# A nanobody against RaiA, step by step

The binder, a nanobody, covered a largely helical surface of the ribosome-associated translation inhibitor RaiA from Pseudomonadaceae, where glutamates and aspartates lay among histidines, serines and alanines. No experiments were involved, so every structure and binding outcome here was a computational prediction.

Target sequence: MQILVNSNHSVDVTSSLEEHVKATVESELERFDDQLTRVEVHLNDENSGKSGPQDKRCQMEARVKGHEPISTSHKADSLNLAIDGCAEKLSHALAHALDKKLNHH

Starting nanobody: QVQLVETGGGLVQAGGSLRLSCVASGGDFRINEMGWFRQAPGKERDFVAGILYKRGYIYYQDSVKGRFTISRDNAKNTVYLQMNSLKPEDTAVYYCKAVVRGRGGGYGSSKVWGRGTLVTVSS

Here is the predicted structure of the unmutated complex.
Amino acid sequence: MQILVNSNHSVDVTSSLEEHVKATVESELERFDDQLTRVEVHLNDENSGKSGPQDKRCQMEARVKGHEPISTSHKADSLNLAIDGCAEKLSHALAHALDKKLNHH
Amino acid sequence: QVQLVETGGGLVQAGGSLRLSCVASGGDFRINEMGWFRQAPGKERDFVAGILYKRGYIYYQDSVKGRFTISRDNAKNTVYLQMNSLKPEDTAVYYCKAVVRGRGGGYGSSKVWGRGTLVTVSS
Repeated sequence: MQILVNSNHSVDVTSSLEEHVKATVESELERFDDQLTRVEVHLNDENSGKSGPQDKRCQMEARVKGHEPISTSHKADSLNLAIDGCAEKLSHALAHALDKKLNHH
Repeated sequence: QVQLVETGGGLVQAGGSLRLSCVASGGDFRINEMGWFRQAPGKERDFVAGILYKRGYIYYQDSVKGRFTISRDNAKNTVYLQMNSLKPEDTAVYYCKAVVRGRGGGYGSSKVWGRGTLVTVSS
């Protein structure tokens, strides 16, 4: 699967942050790799640098072969926690959508 | 149930070294990823280093590249963080994280965090 990482201008996407995001998505979604073409990741700091609880946001959209795209989002106190929670939600949404298609008698 | 236990934290002088260990145990599981995070007082929890188990890909935060080395021992379900050339800004609680999958599960992965181990680097 291809993984694209984007942000608004309130979040600076360093090479290390991009590597961490890609590795997290790869780890969480590894069992769906054959069914995914692309995962788009969007990072945002909703308080624009002001302190506040759960002010970091991650949104992910998975492009699934033969299925409509699946999107999730997660807010947390840090970008790392937002990324982690967002990837977990996406994994569960994919399992729910795709494992039902694979269940046979 | 999977548990992570970190060891090896402590007080060290600037320029010194520490080696952290994280052992994963409990239940029937497969590890997809292990890594280290840290949280300094008043700051958010930041990524430090990680390993993808399937491919063996290793990745680091820019600020620790060349000073820290992550490694694993698959037979012991253990990951290590060798921390060299420590600086006062490395002072934090270091947390181990694992992404694991239960045997035969149809769901995605589960995330497990350790309790953390304190590293203090004095001037």

Residues were numbered sequentially along each chain, with no antibody numbering scheme. Each step made substitutions in the incumbent, the best design up to that point.

## Step 1: p.Lys111Tyr

With p.Lys111Tyr in CDR3, the binder was predicted to bind more loosely. Lys111 had formed salt bridges with target Glu28 and Glu88, packed against Asp84 and hydrogen-bonded to its backbone. Tyrosine removed the charge that suited this acidic cluster, and the variant had no reliable pose. The starting design stayed.

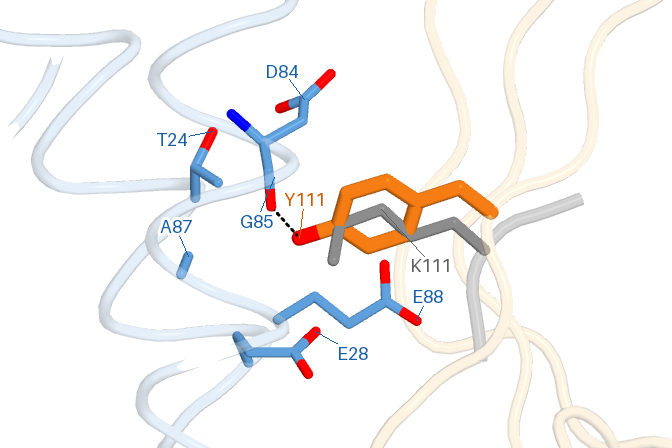
Binder p.Lys111Tyr near target Glu28, Asp84 and Glu88, with the old side chain gray, the new one orange and target residues blue. In every panel, a dashed line is a polar contact in that particular model; the text follows the consensus of the predictions, so the two can differ.

## Step 2: p.Tyr59Phe

Between the incumbent and p.Tyr59Phe, the better predicted binder was the incumbent. Tyr59, in CDR2, had rested against target His20 and Ala23. Phenylalanine kept the ring and dropped only the hydroxyl, yet the variant could not be placed confidently. Those packing contacts did not explain the loss.

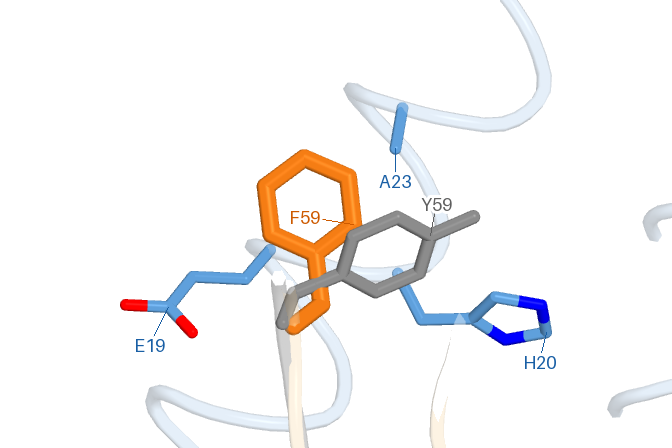
Binder p.Tyr59Phe, laid onto the earlier pose, near target Glu19, His20 and Ala23.

## Step 3: p.Asn32Leu

Against the incumbent, the modelled hold of p.Asn32Leu was looser. Asn32, in CDR1, had hydrogen-bonded to the backbone of target Ser27, which a leucine side chain cannot do. That bond may have mattered in this design, but the variant gave no dependable pose to check.

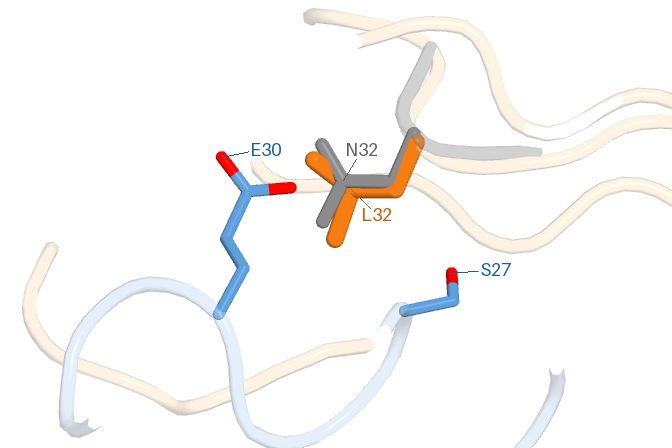
Binder p.Asn32Leu, laid onto the earlier pose, near target Ser27 and Glu30.

## Step 4: p.Arg55Glu

Once p.Arg55Glu was introduced, predicted binding weakened. Arg55, in CDR2, had formed a salt bridge with target Glu26. Reversing the charge probably turned attraction into repulsion, and the variant's position was uncertain.

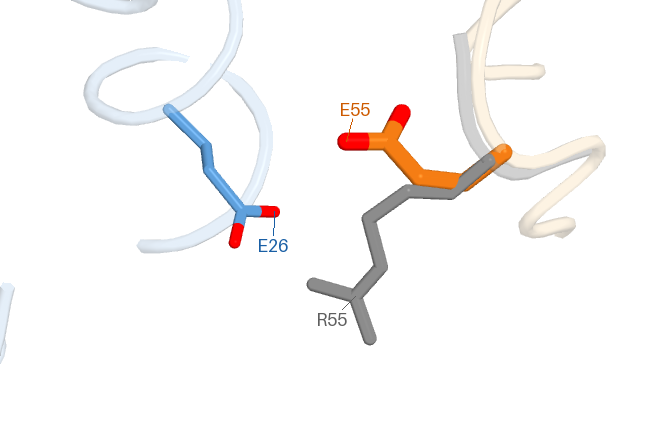
Binder p.Arg55Glu, overlaid on the earlier pose, near target Glu26.

## Step 5: p.Asn32Leu + p.Lys111Tyr

Of the incumbent and p.Asn32Leu + p.Lys111Tyr, the incumbent was expected to bind better. The pair gave up both the hydrogen bond to target Ser27 and the salt bridges to Glu28 and Glu88. Neither substitution rescued the other, and no reliable pose emerged.

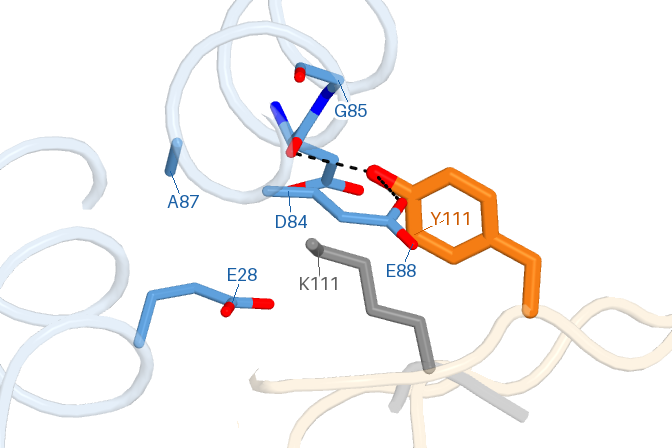
Binder p.Lys111Tyr near target Glu28, Asp84 and Glu88.

## Step 6: p.Gly106Leu

Beside the incumbent, p.Gly106Leu had a looser predicted grip. Gly106, in CDR3, had only grazed target Arg31. Leucine may have crowded the site or restricted the loop, though the variant's uncertain placement left this open. The starting design remained the incumbent.

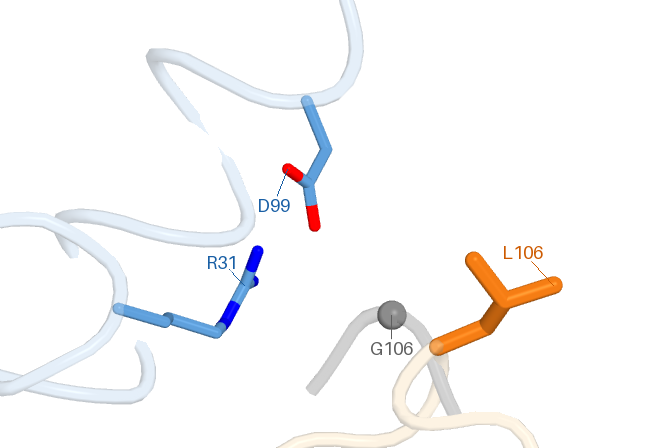
Binder p.Gly106Leu, laid onto the earlier pose, near target Arg31 and Asp99.

## Step 7: p.Tyr57Arg + p.Lys111Tyr

With p.Tyr57Arg + p.Lys111Tyr, the binder was predicted to bind far more tightly, and the variant became the incumbent. In CDR2, Tyr57 had only brushed target Glu19, whereas Arg57 formed a salt bridge with Glu26, a partner that binder Arg55 lost. Tyr111 gave up the lysine's salt bridges but hydrogen-bonded to target Glu28 and the Asp84 backbone, packing against both residues.

Elsewhere, binder Glu33 gained packing with target Ala23, and framework Phe47 gained a backbone hydrogen bond to Ser16 and packing with Glu19. Binder Glu44 lost contact with target Ser78, as did Tyr59 with His20. Since p.Lys111Tyr alone had fared worse, Arg57 appeared to make the difference, perhaps by anchoring a slightly shifted pose that accommodated the tyrosine. Arg57 was never tried with Lys111.

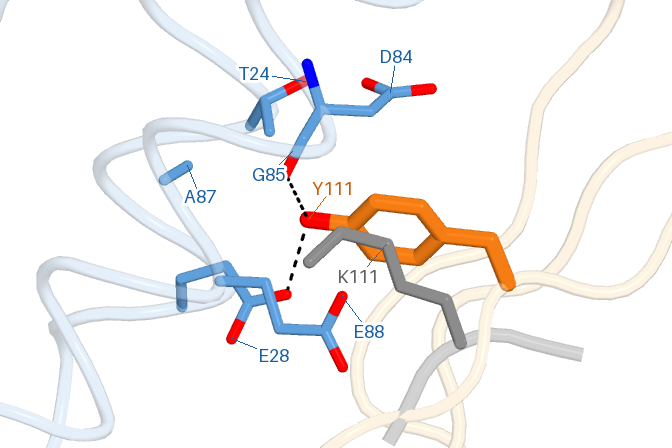
Binder p.Lys111Tyr among target Thr24, Glu28, Asp84 and Glu88.

## Step 8: p.Asn32Ser + p.Arg57His

Between the incumbent and p.Asn32Ser + p.Arg57His, the incumbent was by far the better predicted binder. Asn32 had bonded to the backbone of target Ser27, and Arg57 had paired with Glu26. Histidine, shorter and mostly neutral, was probably a poor replacement in that salt bridge, but the variant had no trustworthy pose and the two effects could not be separated.

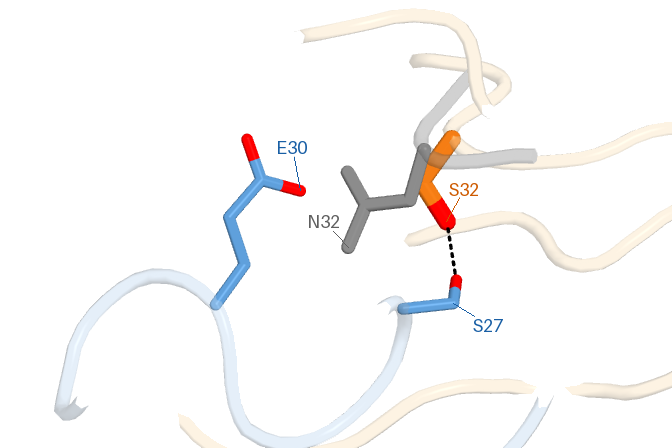
Binder p.Asn32Ser near target Ser27 and Glu30.

## Step 9: p.Asn32Leu

Against the incumbent, the computed hold of p.Asn32Leu was firmer, and it was carried forward. Leu32 lost the backbone hydrogen bond to target Ser27 and made only glancing contact there, while binder Arg101 lost a salt bridge with target Glu28. The contacts did not account for the gain. The same substitution had fared worse in step 3, so its effect evidently depended on the rest of the binder.

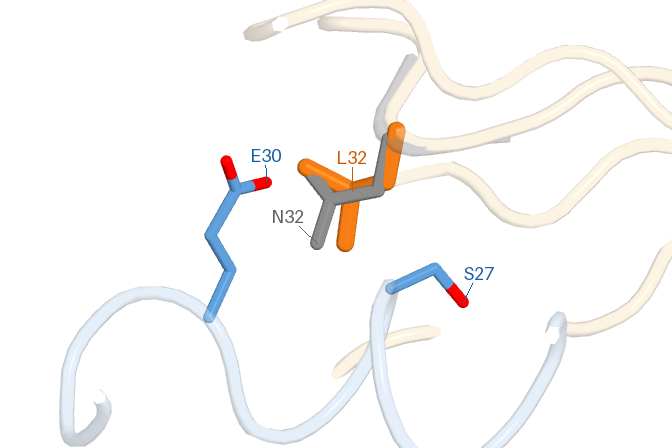
Binder p.Asn32Leu beside target Ser27 and Glu30.

## Step 10: p.Tyr59Leu

Once p.Tyr59Leu was introduced, predicted binding became much weaker. In the incumbent, Tyr59 packed against target Lys22 and Ala23 and hydrogen-bonded to Glu26. Leucine offered neither the flat ring nor the hydroxyl, which may explain why the variant could not be placed reliably.

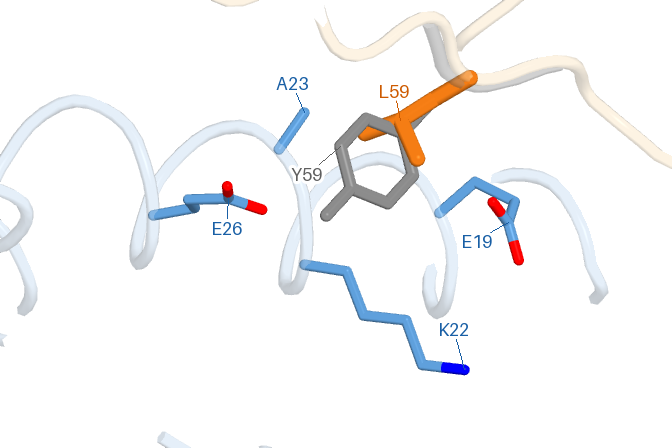
Binder p.Tyr59Leu, laid onto the earlier pose, near target Lys22, Ala23 and Glu26.

## Step 11: p.Tyr111Arg

Of the incumbent and p.Tyr111Arg, neither was clearly the better predicted binder. Arginine replaced the tyrosine's hydrogen bonds with salt bridges to target Glu28, Asp84 and Glu88, and still packed against the latter two. Binder Phe47 lost packing with target Ala23, while binder Arg101 no longer sat close to the like-charged target Arg31. Gains and losses seemed to cancel, and Tyr111 was kept.

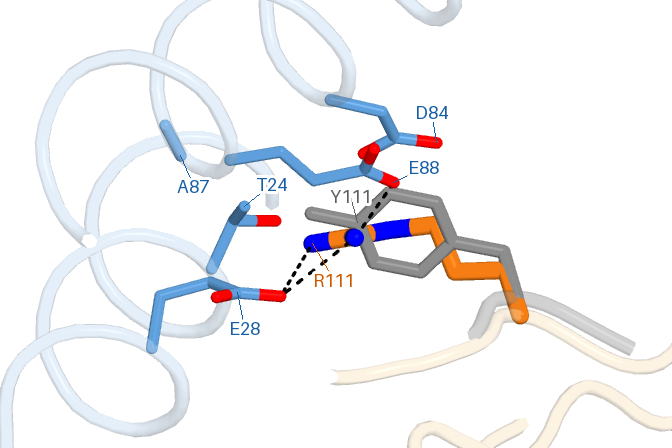
Binder p.Tyr111Arg among target Glu28, Asp84 and Glu88.

## Step 12: p.Tyr59Glu

Beside the incumbent, p.Tyr59Glu had a far looser modelled grip. The substitution removed the ring that lay against target Lys22 and Ala23 and put a negative charge where the tyrosine had bonded to Glu26. Repulsion plausibly added to lost packing, though no dependable pose was found.

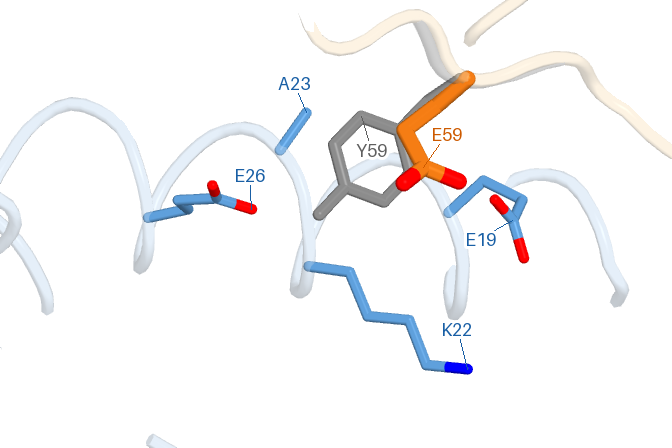
Binder p.Tyr59Glu, overlaid on the earlier pose, near target Glu19, Lys22, Ala23 and Glu26.

## Step 13: p.Leu52Ile + p.Gly108Thr

With p.Leu52Ile + p.Gly108Thr, the binder was expected to bind much more loosely. Leu52, in CDR2, had packed against target Ala23, Glu26 and Ser27, and Gly108, in CDR3, had just grazed His92. Both replacements branch close to the backbone and might have fitted awkwardly, but the pose was uncertain and neither could be blamed alone.

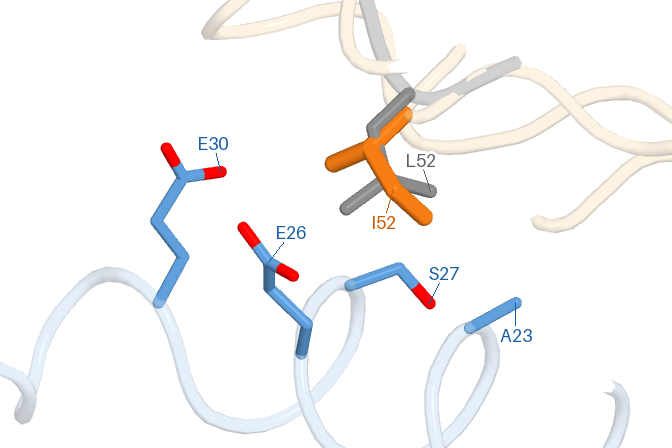
Binder p.Leu52Ile, laid onto the earlier pose, near target Ala23, Glu26 and Ser27.

## Step 14: p.Gly108Arg

Between the incumbent and p.Gly108Arg, the better predicted binder was the variant, which took over. Where glycine had scarcely reached target His92, arginine packed against His92 and Glu88 and formed a salt bridge with Glu88. Binder Arg101 regained its salt bridge with target Glu28 and hydrogen-bonded to Ser91, and Tyr111 gained packing with target Thr24. A long, positive side chain seemed to fill unused space and steady the surrounding loop.

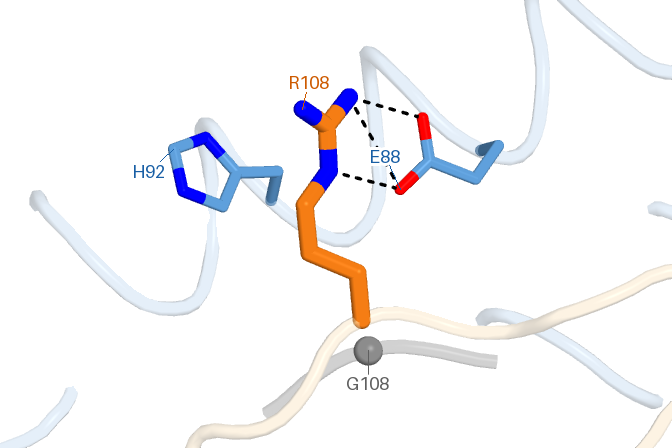
Binder p.Gly108Arg beside target Glu88 and His92.

## Step 15: p.Tyr59Leu

Against the incumbent, the predicted hold of p.Tyr59Leu was far looser. Leu59 only skimmed target Glu19 and Ala23, giving up the tyrosine's packing with Lys22 and Ala23 and its hydrogen bond to Glu26. Binder Leu52 also lost contact with target Ser27, and Arg108 lost its packing and salt bridge with Glu88. This suggested that Tyr59 helped seat the wider interface.

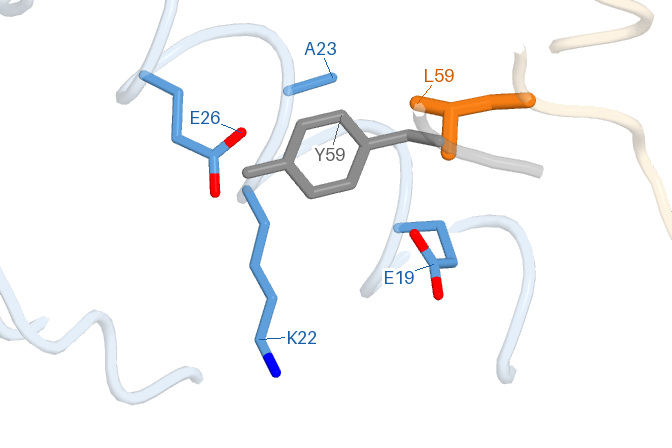
Binder p.Tyr59Leu near target Glu19, Lys22, Ala23 and Glu26.

## Step 16: p.Leu52Val + p.Gly104Ser

With p.Leu52Val + p.Gly104Ser, the binder was predicted to bind about as before, so the incumbent stayed. Val52 preserved the leucine's packing against target Ala23, Glu26 and Ser27, which argued against branching alone being a problem there. Position 104, in CDR3, made no lasting target contact as either glycine or serine. Binder Arg108 lost packing with target Glu88 at no evident cost.

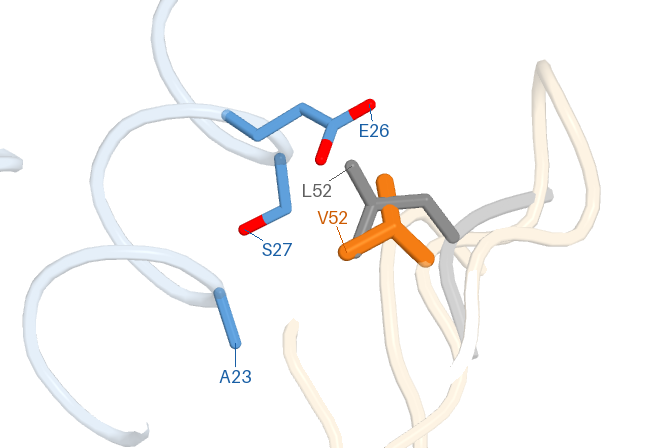
Binder p.Leu52Val near target Ala23, Glu26 and Ser27.

## The best design and what RaiA favored

The best design came from step 14 and carried p.Asn32Leu + p.Tyr57Arg + p.Gly108Arg + p.Lys111Tyr. Its interface was modelled with confidence, and it was predicted to bind far better than the start.

Final nanobody: QVQLVETGGGLVQAGGSLRLSCVASGGDFRILEMGWFRQAPGKERDFVAGILYKRGRIYYQDSVKGRFTISRDNAKNTVYLQMNSLKPEDTAVYYCKAVVRGRGGGYRSSYVWGRGTLVTVSS

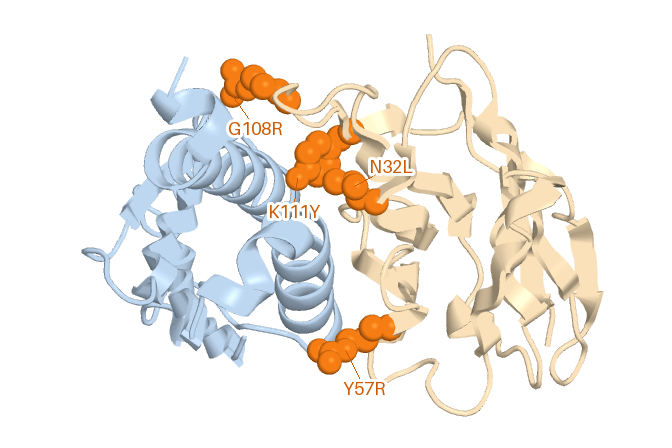
The final complex, with the target pale blue, the binder pale orange and the side chains that differ from the start as orange spheres.

The predictions favored long, positive side chains facing the target's acids: binder Arg57 at Glu26 and Arg108 at Glu88, supported by the unchanged Arg55 at Asp33, Lys97 at Asp84 and Arg101 at Glu28. Binder position 111, facing target Glu28, Asp84 and Glu88, accepted tyrosine or arginine in designs carrying Arg57.

Around target Ala23, the predictions favored close packing. Binder position 59 preferred tyrosine, with its ring and hydroxyl, over every replacement tried. Position 52 suited leucine and appeared to tolerate valine, while framework Phe47 covered target Glu19, His20 and Ala23. Leucine at binder position 32 helped only once Arg57 and Tyr111 were present.

The predictions argued against acidic side chains near target Glu26, any of the tested replacements for binder Tyr59, and leucine at binder position 106. They also cautioned against discarding a substitution after one attempt, since Leu32 and Tyr111 each lost alone in the starting design and both ended up in the best one.